# A minibinder for a SprT-like domain, mutation by mutation

Let us begin with the surface our binder covers: a patch of helices and adjoining loops on a SprT-like domain-containing protein from Bradyrhizobium elkanii, where hydrophobic side chains mingle with charged ones and exposed backbone. The 64-residue minibinder meets it with two helices and a long loop.

The target sequence: MILPLNAEVLARTYDYLCELPPFSKYNLPPSEDIKFTVIRSRKVFGRYFIDGGVHHIEISRANVGSHIVLLSTMSHEILHLHLEEVGACDMHGPVFQKFADRICKIHGFDRLTF

The starting binder: MPEIKPLTPEMVEEFKAKNMTKNEMLLVIFPGATDDVSGTTLADFDEIFAIMRRAYRDVIEPQQ

In silico complex, binder last:
């Protein structure tokens, strides 16, 4: 059965990535503590935010089409979550970029589109 | 949906010899990784992720 991208697929993807470096070293929250939402925004690939003390990760079905892009986009949002958790959030500033370099090297993501 | 290939010892040795990244290994194991995710069931995601965890363990982790 072919299923659309949904929150359960997002949670599985998050869990998979969390088992691999560098994410496995980040002490990330379990997927049960995260609200995963599929959105249809054409302006963003994904989004991370905290609302009411709850972690949210949103992935755009409009922009995220392939498995490769799903992995890269989820990894991008996990990095935001990690930096928020450790108090080093700078959006896409130098701290984000340094961690992004390592993530892309390990996973083989296209650094320019990360 | 394109086939999900099992991880064989021959594949592991080739991946090591070529110093493949996780994405490169994914494309060999699941050529459909560039296709739309809507063609992939939840069970298929679970299978792909399980194979990729083993590929990481057998190929990349020993070279760390």
């Amino acid at each position: 059965m072919i299923l659309p991208l949904n929150a359960e697929v997002l949670a599985r993807t998050y869990d998979y990535l969390c088992e691999l470096p560098p994410f496995s070293k980040y002490n990330l929250p379990p997927s049960e503590d995260i609200k995963f939402t599929v959105i249809r925004s054409r302006k963003v690939f994904g989004r991370y935010f905290i609302d009411g003390g709850v972690h949210h990760i949103e992935i755009s079905r409009a922009n995220v089409g392939s498995h490769i892009v799903l992995l890269s986009t989820m990894s991008h949002e996990i990095l935001h979550l990690h930096l928020e958790e450790v108090g080093a959030c700078d959006m896409h500033g130098p701290v984000f970029q340094k961690f992004a370099d390592r993530i892309c090297k390990i996973h083989g993501f296209d650094r320019l589109t990360f | 949906m394109p086939e999900i290939k099992p991880l064989t010892p021959e594949m592991v040795e080739e991946f090591k010899a070529k110093n493949m990244t996780k994405n490169e290994m994914l494309l060999v194991i699941f050529p459909g990784a560039t296709d739309d995710v809507s063609g992939t069931t939840l069970a298929d995601f679970d299978e792909i992720f399980a194979i990729m965890r083993r590929a990481y363990r057998d190929v990349i982790e020993p070279q760390q």

Every structure and effect you will meet is computed, and none is confirmed by experiment. Mutations are always in the binder, and we compare each variant with the template, the best design so far.

## 1. p.Asn23Tyr

We start in the binder's second helix, where Asn23 rests against target Gly108 and Phe109 and hydrogen-bonds to the backbone of His107 and Gly108. The substitution is predicted to reduce affinity. Tyrosine reaches target Ile68 but gives up Phe109 and the Gly108 bond, so the ring probably suits this spot less than a compact polar group.

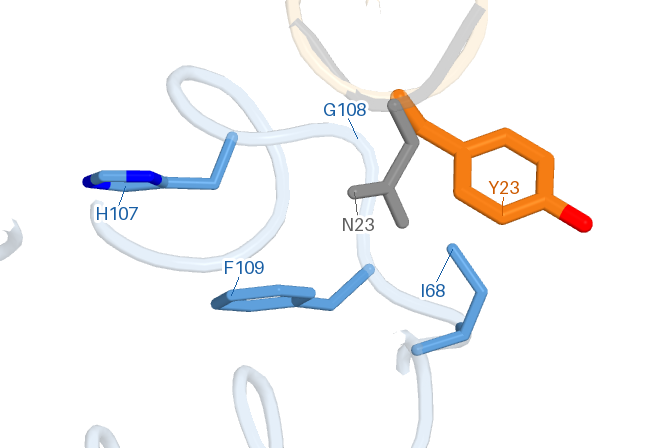
Here is p.Asn23Tyr beside target Ile68, His107, Gly108 and Phe109, with the old side chain gray, the new one orange and target residues blue. These views use one predicted model apiece and draw its polar contacts as dashes; a bond that most other predictions lack is treated as absent in the text.

## 2. p.Asp36Glu

Asp36, in the binder's long loop, forms a salt bridge with target Arg61. With the template as the baseline, glutamate lowers predicted affinity. The bridge disappears, as does the backbone bond from binder Val37 to target Gly65. The charge is unchanged, so the extra length seems to disturb the loop.

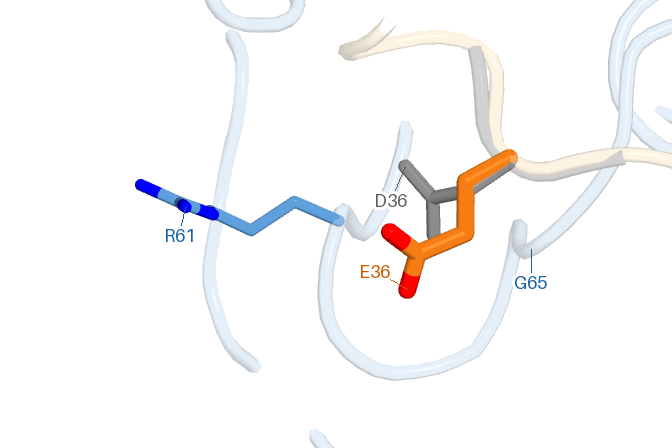
We see p.Asp36Glu with target Arg61 and Gly65.

## 3. p.Phe30Tyr + p.Leu42Trp

Phe30, in the loop, leans on target His67; Leu42, in the third helix, touches target Glu8, Val9 and Arg12. The model reports greatly impaired binding. Both replacements keep those partners, and tryptophan adds target Leu3, but binder Gly32 and Asp35 lose their backbone bonds to His67. Added bulk at either site may unsettle the loop.

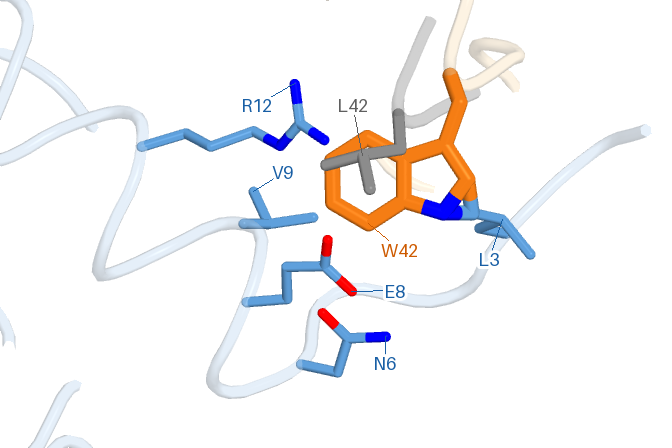
This view shows p.Leu42Trp among target Leu3, Glu8, Val9 and Arg12.

## 4. p.Arg53Asp

Further along the third helix, Arg53 lies against target Tyr16 and forms a salt bridge with Glu19. The substitution reduces predicted affinity. Aspartate only grazes these residues, and the likely cost is trading a long, positive partner for a short one that shares Glu19's charge.

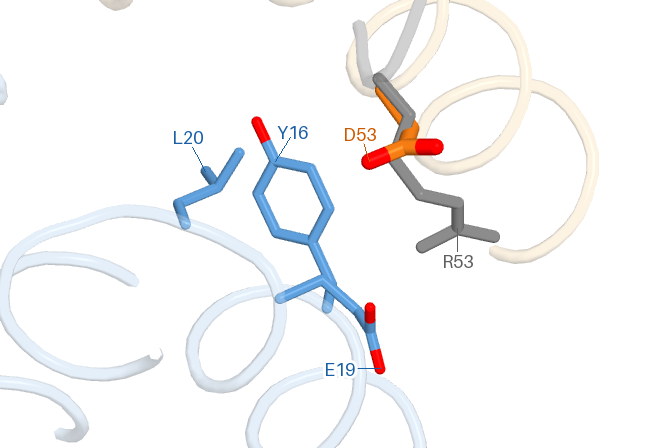
Target Tyr16, Glu19 and Leu20 accompany p.Arg53Asp.

## 5. p.Ala33Phe + p.Phe49Tyr

Ala33, in the loop, touches target Ile68 and bonds backbone to backbone with it and His67. Phe49, in the third helix, covers target Arg12, Thr13 and Tyr16. Against the template, the pair lowers computed affinity. Both new rings reach target Leu71, and the tyrosine hydrogen-bonds to Thr13. Yet position 33 loses its Ile68 bond, and binder Gly32 and Asp35 release His67, perhaps because the loop is crowded.

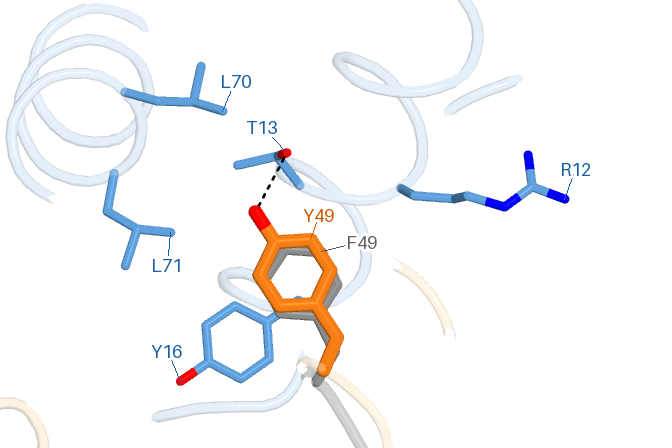
Here p.Phe49Tyr appears with target Arg12, Thr13, Tyr16 and Leu71.

## 6. p.Gly39Ile

Gly39, also in the loop, just brushes target Ile2. The model returns essentially unaltered binding. Isoleucine settles against target His67, so there seems to be room here, but little reward for filling it. The template stays.

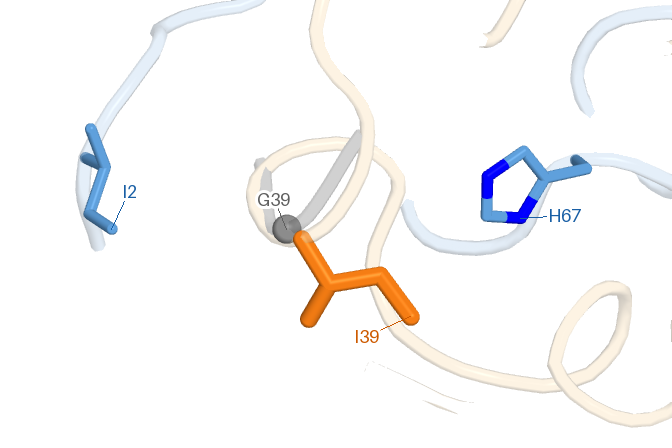
We see p.Gly39Ile with target Ile2 and His67.

## 7. p.Leu42Glu + p.Arg53Lys

We return to Leu42, on target Glu8, Val9 and Arg12, and Arg53, on target Tyr16 and Glu19. Together the substitutions are about neutral for predicted affinity, and neither is adopted. Lysine preserves arginine's contacts, salt bridge included, presumably because it too is long and positive. Glutamate retains only Glu8, which suggests leucine's wider contact is dispensable.

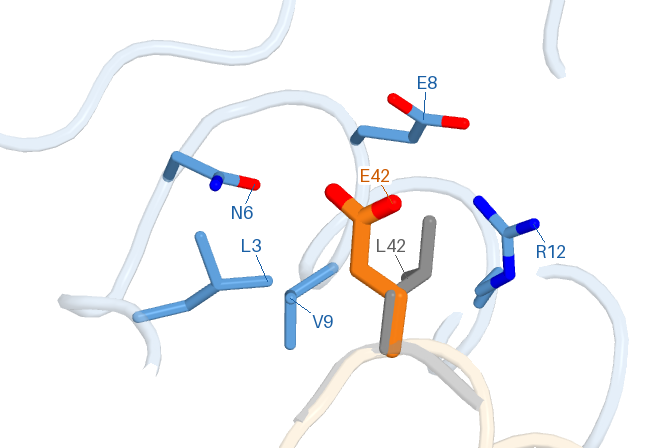
This is p.Leu42Glu near target Glu8, Val9 and Arg12.

## 8. p.Asp35Ser + p.Leu42Lys

Asp35 bonds to target His67 through its backbone, while Leu42 spans target Glu8, Val9 and Arg12. Relative to the template, predicted affinity falls. Serine keeps the backbone bond; lysine gains a salt bridge to Glu8 but leaves Val9 and Arg12. Glutamate sheds those same partners in variant 7, so the contacts do not explain this decline.

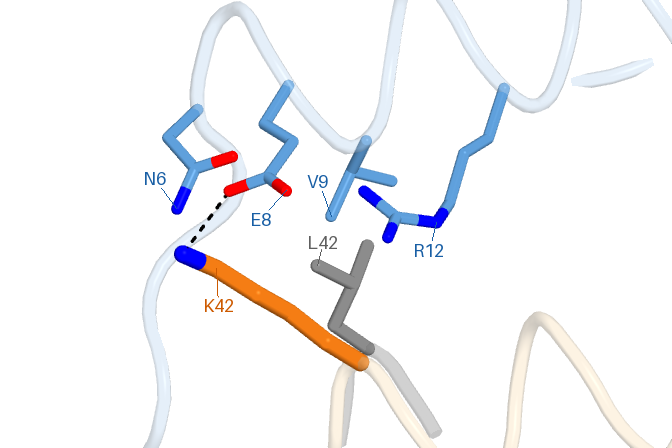
Target Glu8, Val9 and Arg12 are drawn with p.Leu42Lys.

## 9. p.Lys22Leu + p.Arg54Glu

Lys22, in the second helix, touches target Leu20 and His107 and hydrogen-bonds to the backbone of Pro21. Arg54, in the third, has no lasting target contact. The model reports greatly improved binding, and this becomes our template. Leucine keeps Leu20 and His107 and makes a backbone bond with target Ile106, while binder Thr21 and Asn23 gain bonds to the His107 backbone. Glu54 stays clear of the target. A hydrophobic residue beside Leu20 plausibly seats the helix better, though we cannot separate the two mutations.

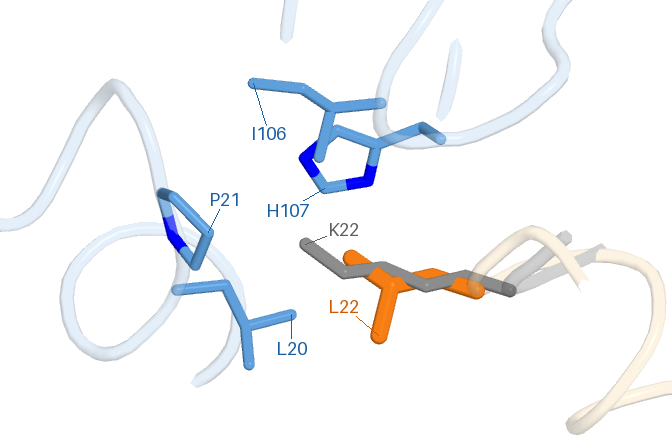
Here is p.Lys22Leu among target Leu20, Pro21, Ile106 and His107.

## 10. p.Ala33Arg

Ala33 holds its backbone against target His67 and Ile68, and also nestles against the latter. The substitution sharply reduces predicted affinity. Arginine finds no stable partner, the binder shifts, and the bonds just gained around target Ile106 and His107 rearrange. This close approach apparently leaves no room for a long, charged side chain.

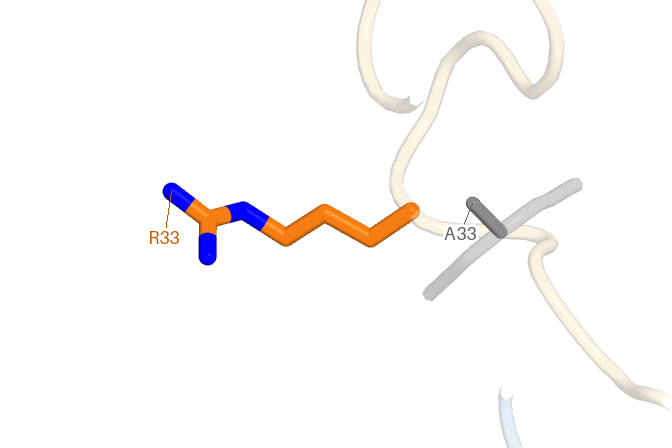
For p.Ala33Arg, the old binder is laid onto the new pose, with no target residue near enough to draw.

## 11. p.Leu26Glu + p.Tyr56Asp

Leu26, in the second helix, skims target Ile68 and Leu71; Tyr56, in the third, lies over target Leu20 and Pro21. From the template's baseline, predicted affinity drops steeply. The model cannot place this binder with confidence, so we have no new contacts to read. Acids facing hydrophobic surface are a plausible cause, at either position or both.

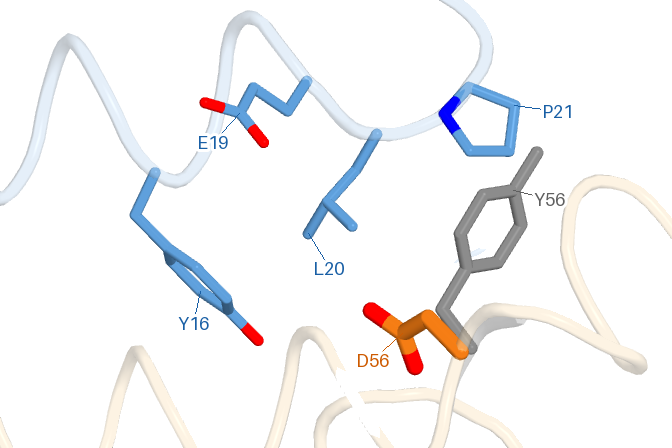
We see p.Tyr56Asp with target Tyr16, Glu19, Leu20 and Pro21.

## 12. p.Phe30His

Now Phe30, which leans on target His67, changes alone. Modelled binding is about unaltered, and we keep phenylalanine. Histidine scarcely reaches His67, and binder Gly32 and Ala33 each lose a bond to it. Evidently the interface can absorb some loosening here, so such losses alone need not explain a decline.

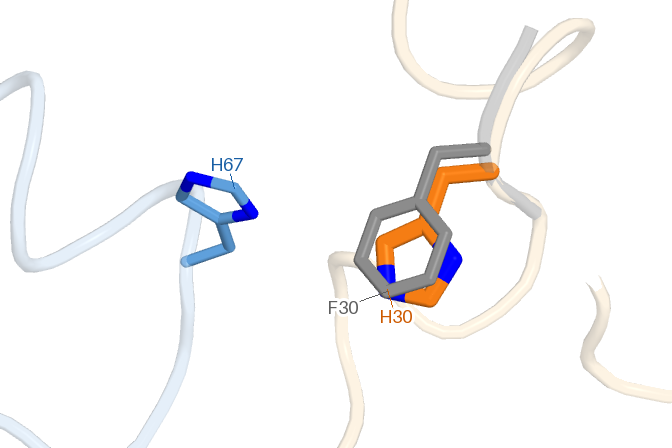
This view pairs p.Phe30His with target His67.

## 13. p.Phe49Leu + p.Arg53Lys

Phe49 covers target Arg12, Thr13 and Tyr16, and Arg53 pairs with target Glu19. The substitutions reduce predicted affinity. Lysine keeps the salt bridge, but leucine reaches only Tyr16. Since lysine appears tolerated in variant 7, suspicion falls on losing the broad aromatic ring, although this variant does not isolate it.

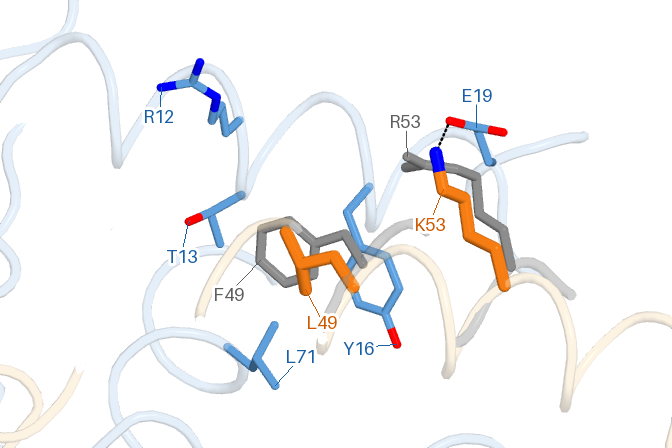
Here are p.Phe49Leu + p.Arg53Lys with target Arg12, Thr13, Tyr16 and Glu19.

## 14. p.Leu22Pro + p.Phe49Tyr

Leu22 touches target Leu20 and His107 and bonds to the Ile106 backbone; Phe49 sits on target Arg12, Thr13 and Tyr16. The pair keeps predicted affinity near baseline, so the template stands. Proline retains only His107, while tyrosine preserves the ring's contacts and hydrogen-bonds to Thr13. Both may be tolerated, or a gain may offset a loss.

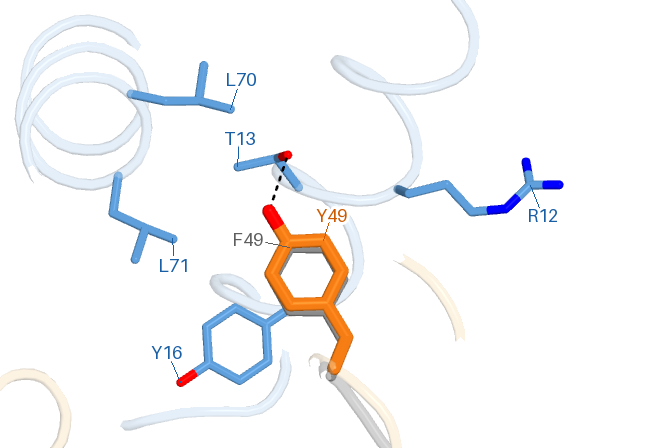
Target Arg12, Thr13 and Tyr16 frame p.Phe49Tyr.

## 15. p.Thr34Leu

Thr34, in the loop, makes only glancing contact with target Ser66. The model finds binding about unaltered, and threonine stays. Leucine merely brushes Ser66 and Ile68, suggesting that this side chain is peripheral to the interface.

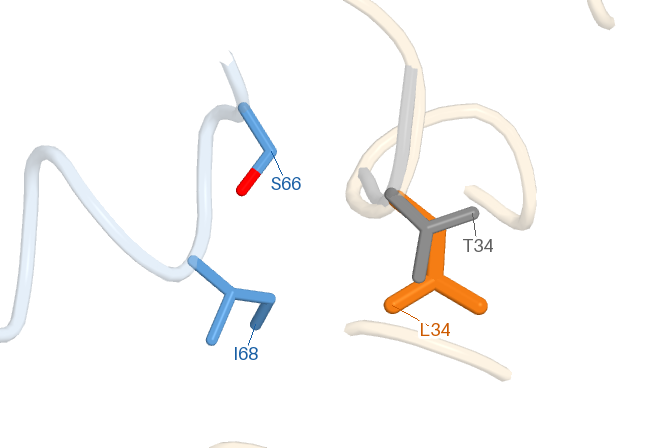
We see p.Thr34Leu beside target Ser66 and Ile68.

## 16. p.Asn23Asp

In this template, Asn23 touches target Ile68, His107 and Phe109 and hydrogen-bonds to the His107 backbone. The substitution enhances predicted affinity, and we carry it forward. Aspartate keeps those neighbors and the backbone-to-backbone bond, and adds target Gly108. Unlike tyrosine, it preserves the compact shape, which probably matters. No salt bridge appears, however, and the contacts leave the benefit of the charge unexplained.

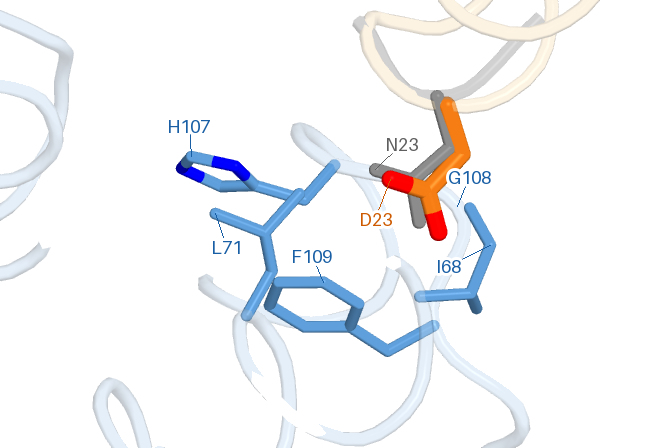
Here p.Asn23Asp sits among target Ile68, His107, Gly108 and Phe109.

## 17. p.Thr41Ser + p.Arg53Gln

Thr41, in the loop, has no persistent target contact, while Arg53 bridges to target Glu19. Compared with the template, the pair lowers predicted affinity. Serine grazes target Leu3; glutamine touches target Tyr16 but cannot form the salt bridge. As with aspartate at 53, the missing positive charge is the likely cost.

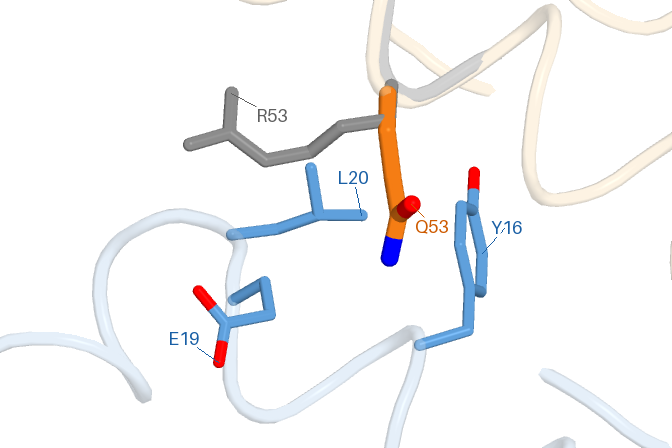
This is p.Arg53Gln with target Tyr16, Glu19 and Leu20.

## 18. p.Thr41Ser + p.Asp58Lys

Neither Thr41 nor Asp58, in the third helix, has a regular partner on the target. The model reports improved binding, and both mutations enter the template. The new residues also stay off the target, so contacts offer no explanation. An effect on the binder's shape or overall charge is possible, but we cannot credit either mutation alone.

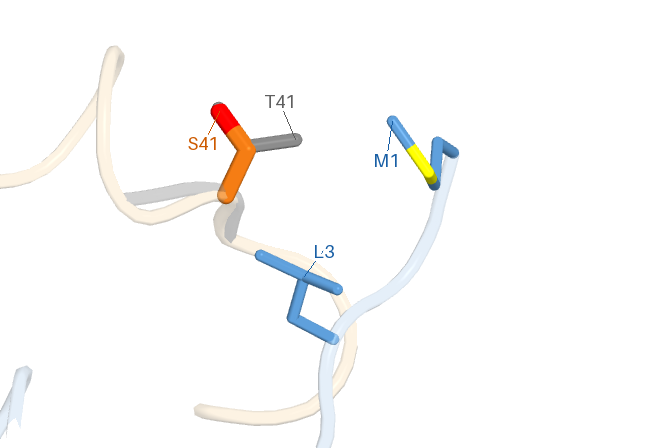
Target Met1 and Leu3 are shown with p.Thr41Ser.

## 19. p.Ala33Asn + p.Thr40Trp

Ala33 fits against target Ile68 and bonds to its backbone and that of His67; Thr40, in the same loop, touches and hydrogen-bonds to His67. The substitutions greatly reduce predicted affinity. Asparagine keeps the backbone pairing but loses the snug Ile68 contact, and tryptophan touches His67 without the hydrogen bond. Binder Phe30 and Gly32 also let go of His67. Either larger residue could be distorting the loop.

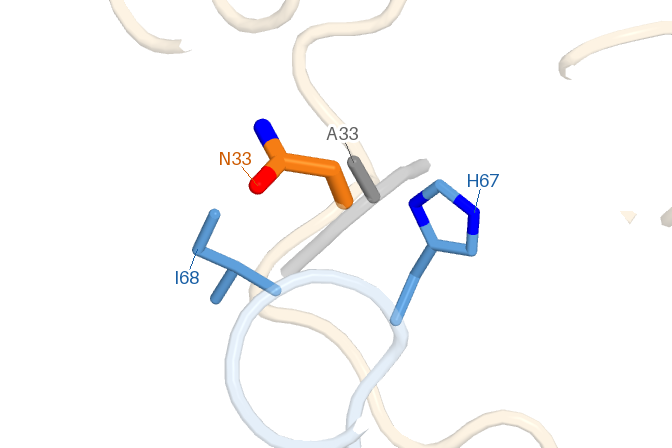
We see p.Ala33Asn with target His67 and Ile68.

## What this target wants

The best design is variant 18, carrying p.Lys22Leu + p.Asn23Asp + p.Thr41Ser + p.Arg54Glu + p.Asp58Lys. Its interface is modelled with confidence, and its predicted binding is far better than that of the starting design.

Its sequence: MPEIKPLTPEMVEEFKAKNMTLDEMLLVIFPGATDDVSGTSLADFDEIFAIMREAYRKVIEPQQ

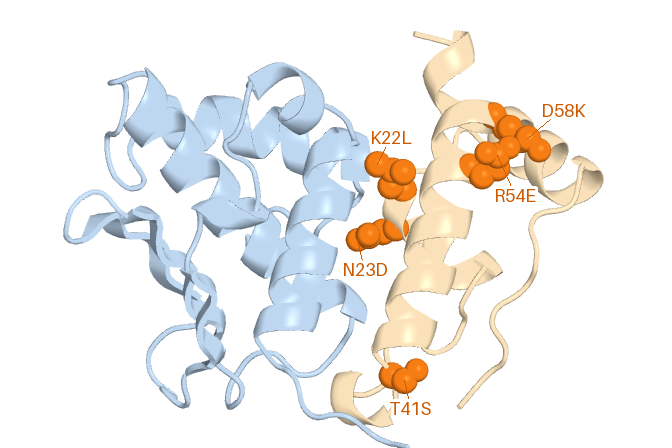
The whole final complex shows the target in pale blue, the binder in pale orange and the side chains that differ from the start as orange spheres.

So what do the predictions favor? First, a loop fitted closely around target His67 and Ile68, held by the backbone of binder Gly32, Ala33, Asp35 and Val37 and by Thr40. They favor keeping position 33 small: every variant that enlarges it fares worse, though only arginine is tested alone. Binder positions 34 and 39 are more forgiving.

Second, they favor a helix laid along the target surface from Val9 to Pro21. Binder Phe45, Asp46 and Met52 contribute contacts but go untested. Position 49 appears to want an aromatic ring over target Arg12, Thr13 and Tyr16, and position 53 a long, positive side chain for target Glu19. Tyr56 covers target Leu20 and Pro21.

Third, near target His107 they favor a compact aspartate at binder position 23, and leucine at 22, with the caveat that leucine arrives together with Glu54. Ser41 and Lys58 likewise come as a pair, and help for reasons the contacts do not reveal.

Finally, the predictions argue against a bulky ring at binder position 23, lengthening Asp36, removing the positive charge at 53, and placing acids at 26 and 56 together. An added contact is a poor guide by itself: on this surface, larger side chains often touch more of the target while the loop's fit around His67 suffers.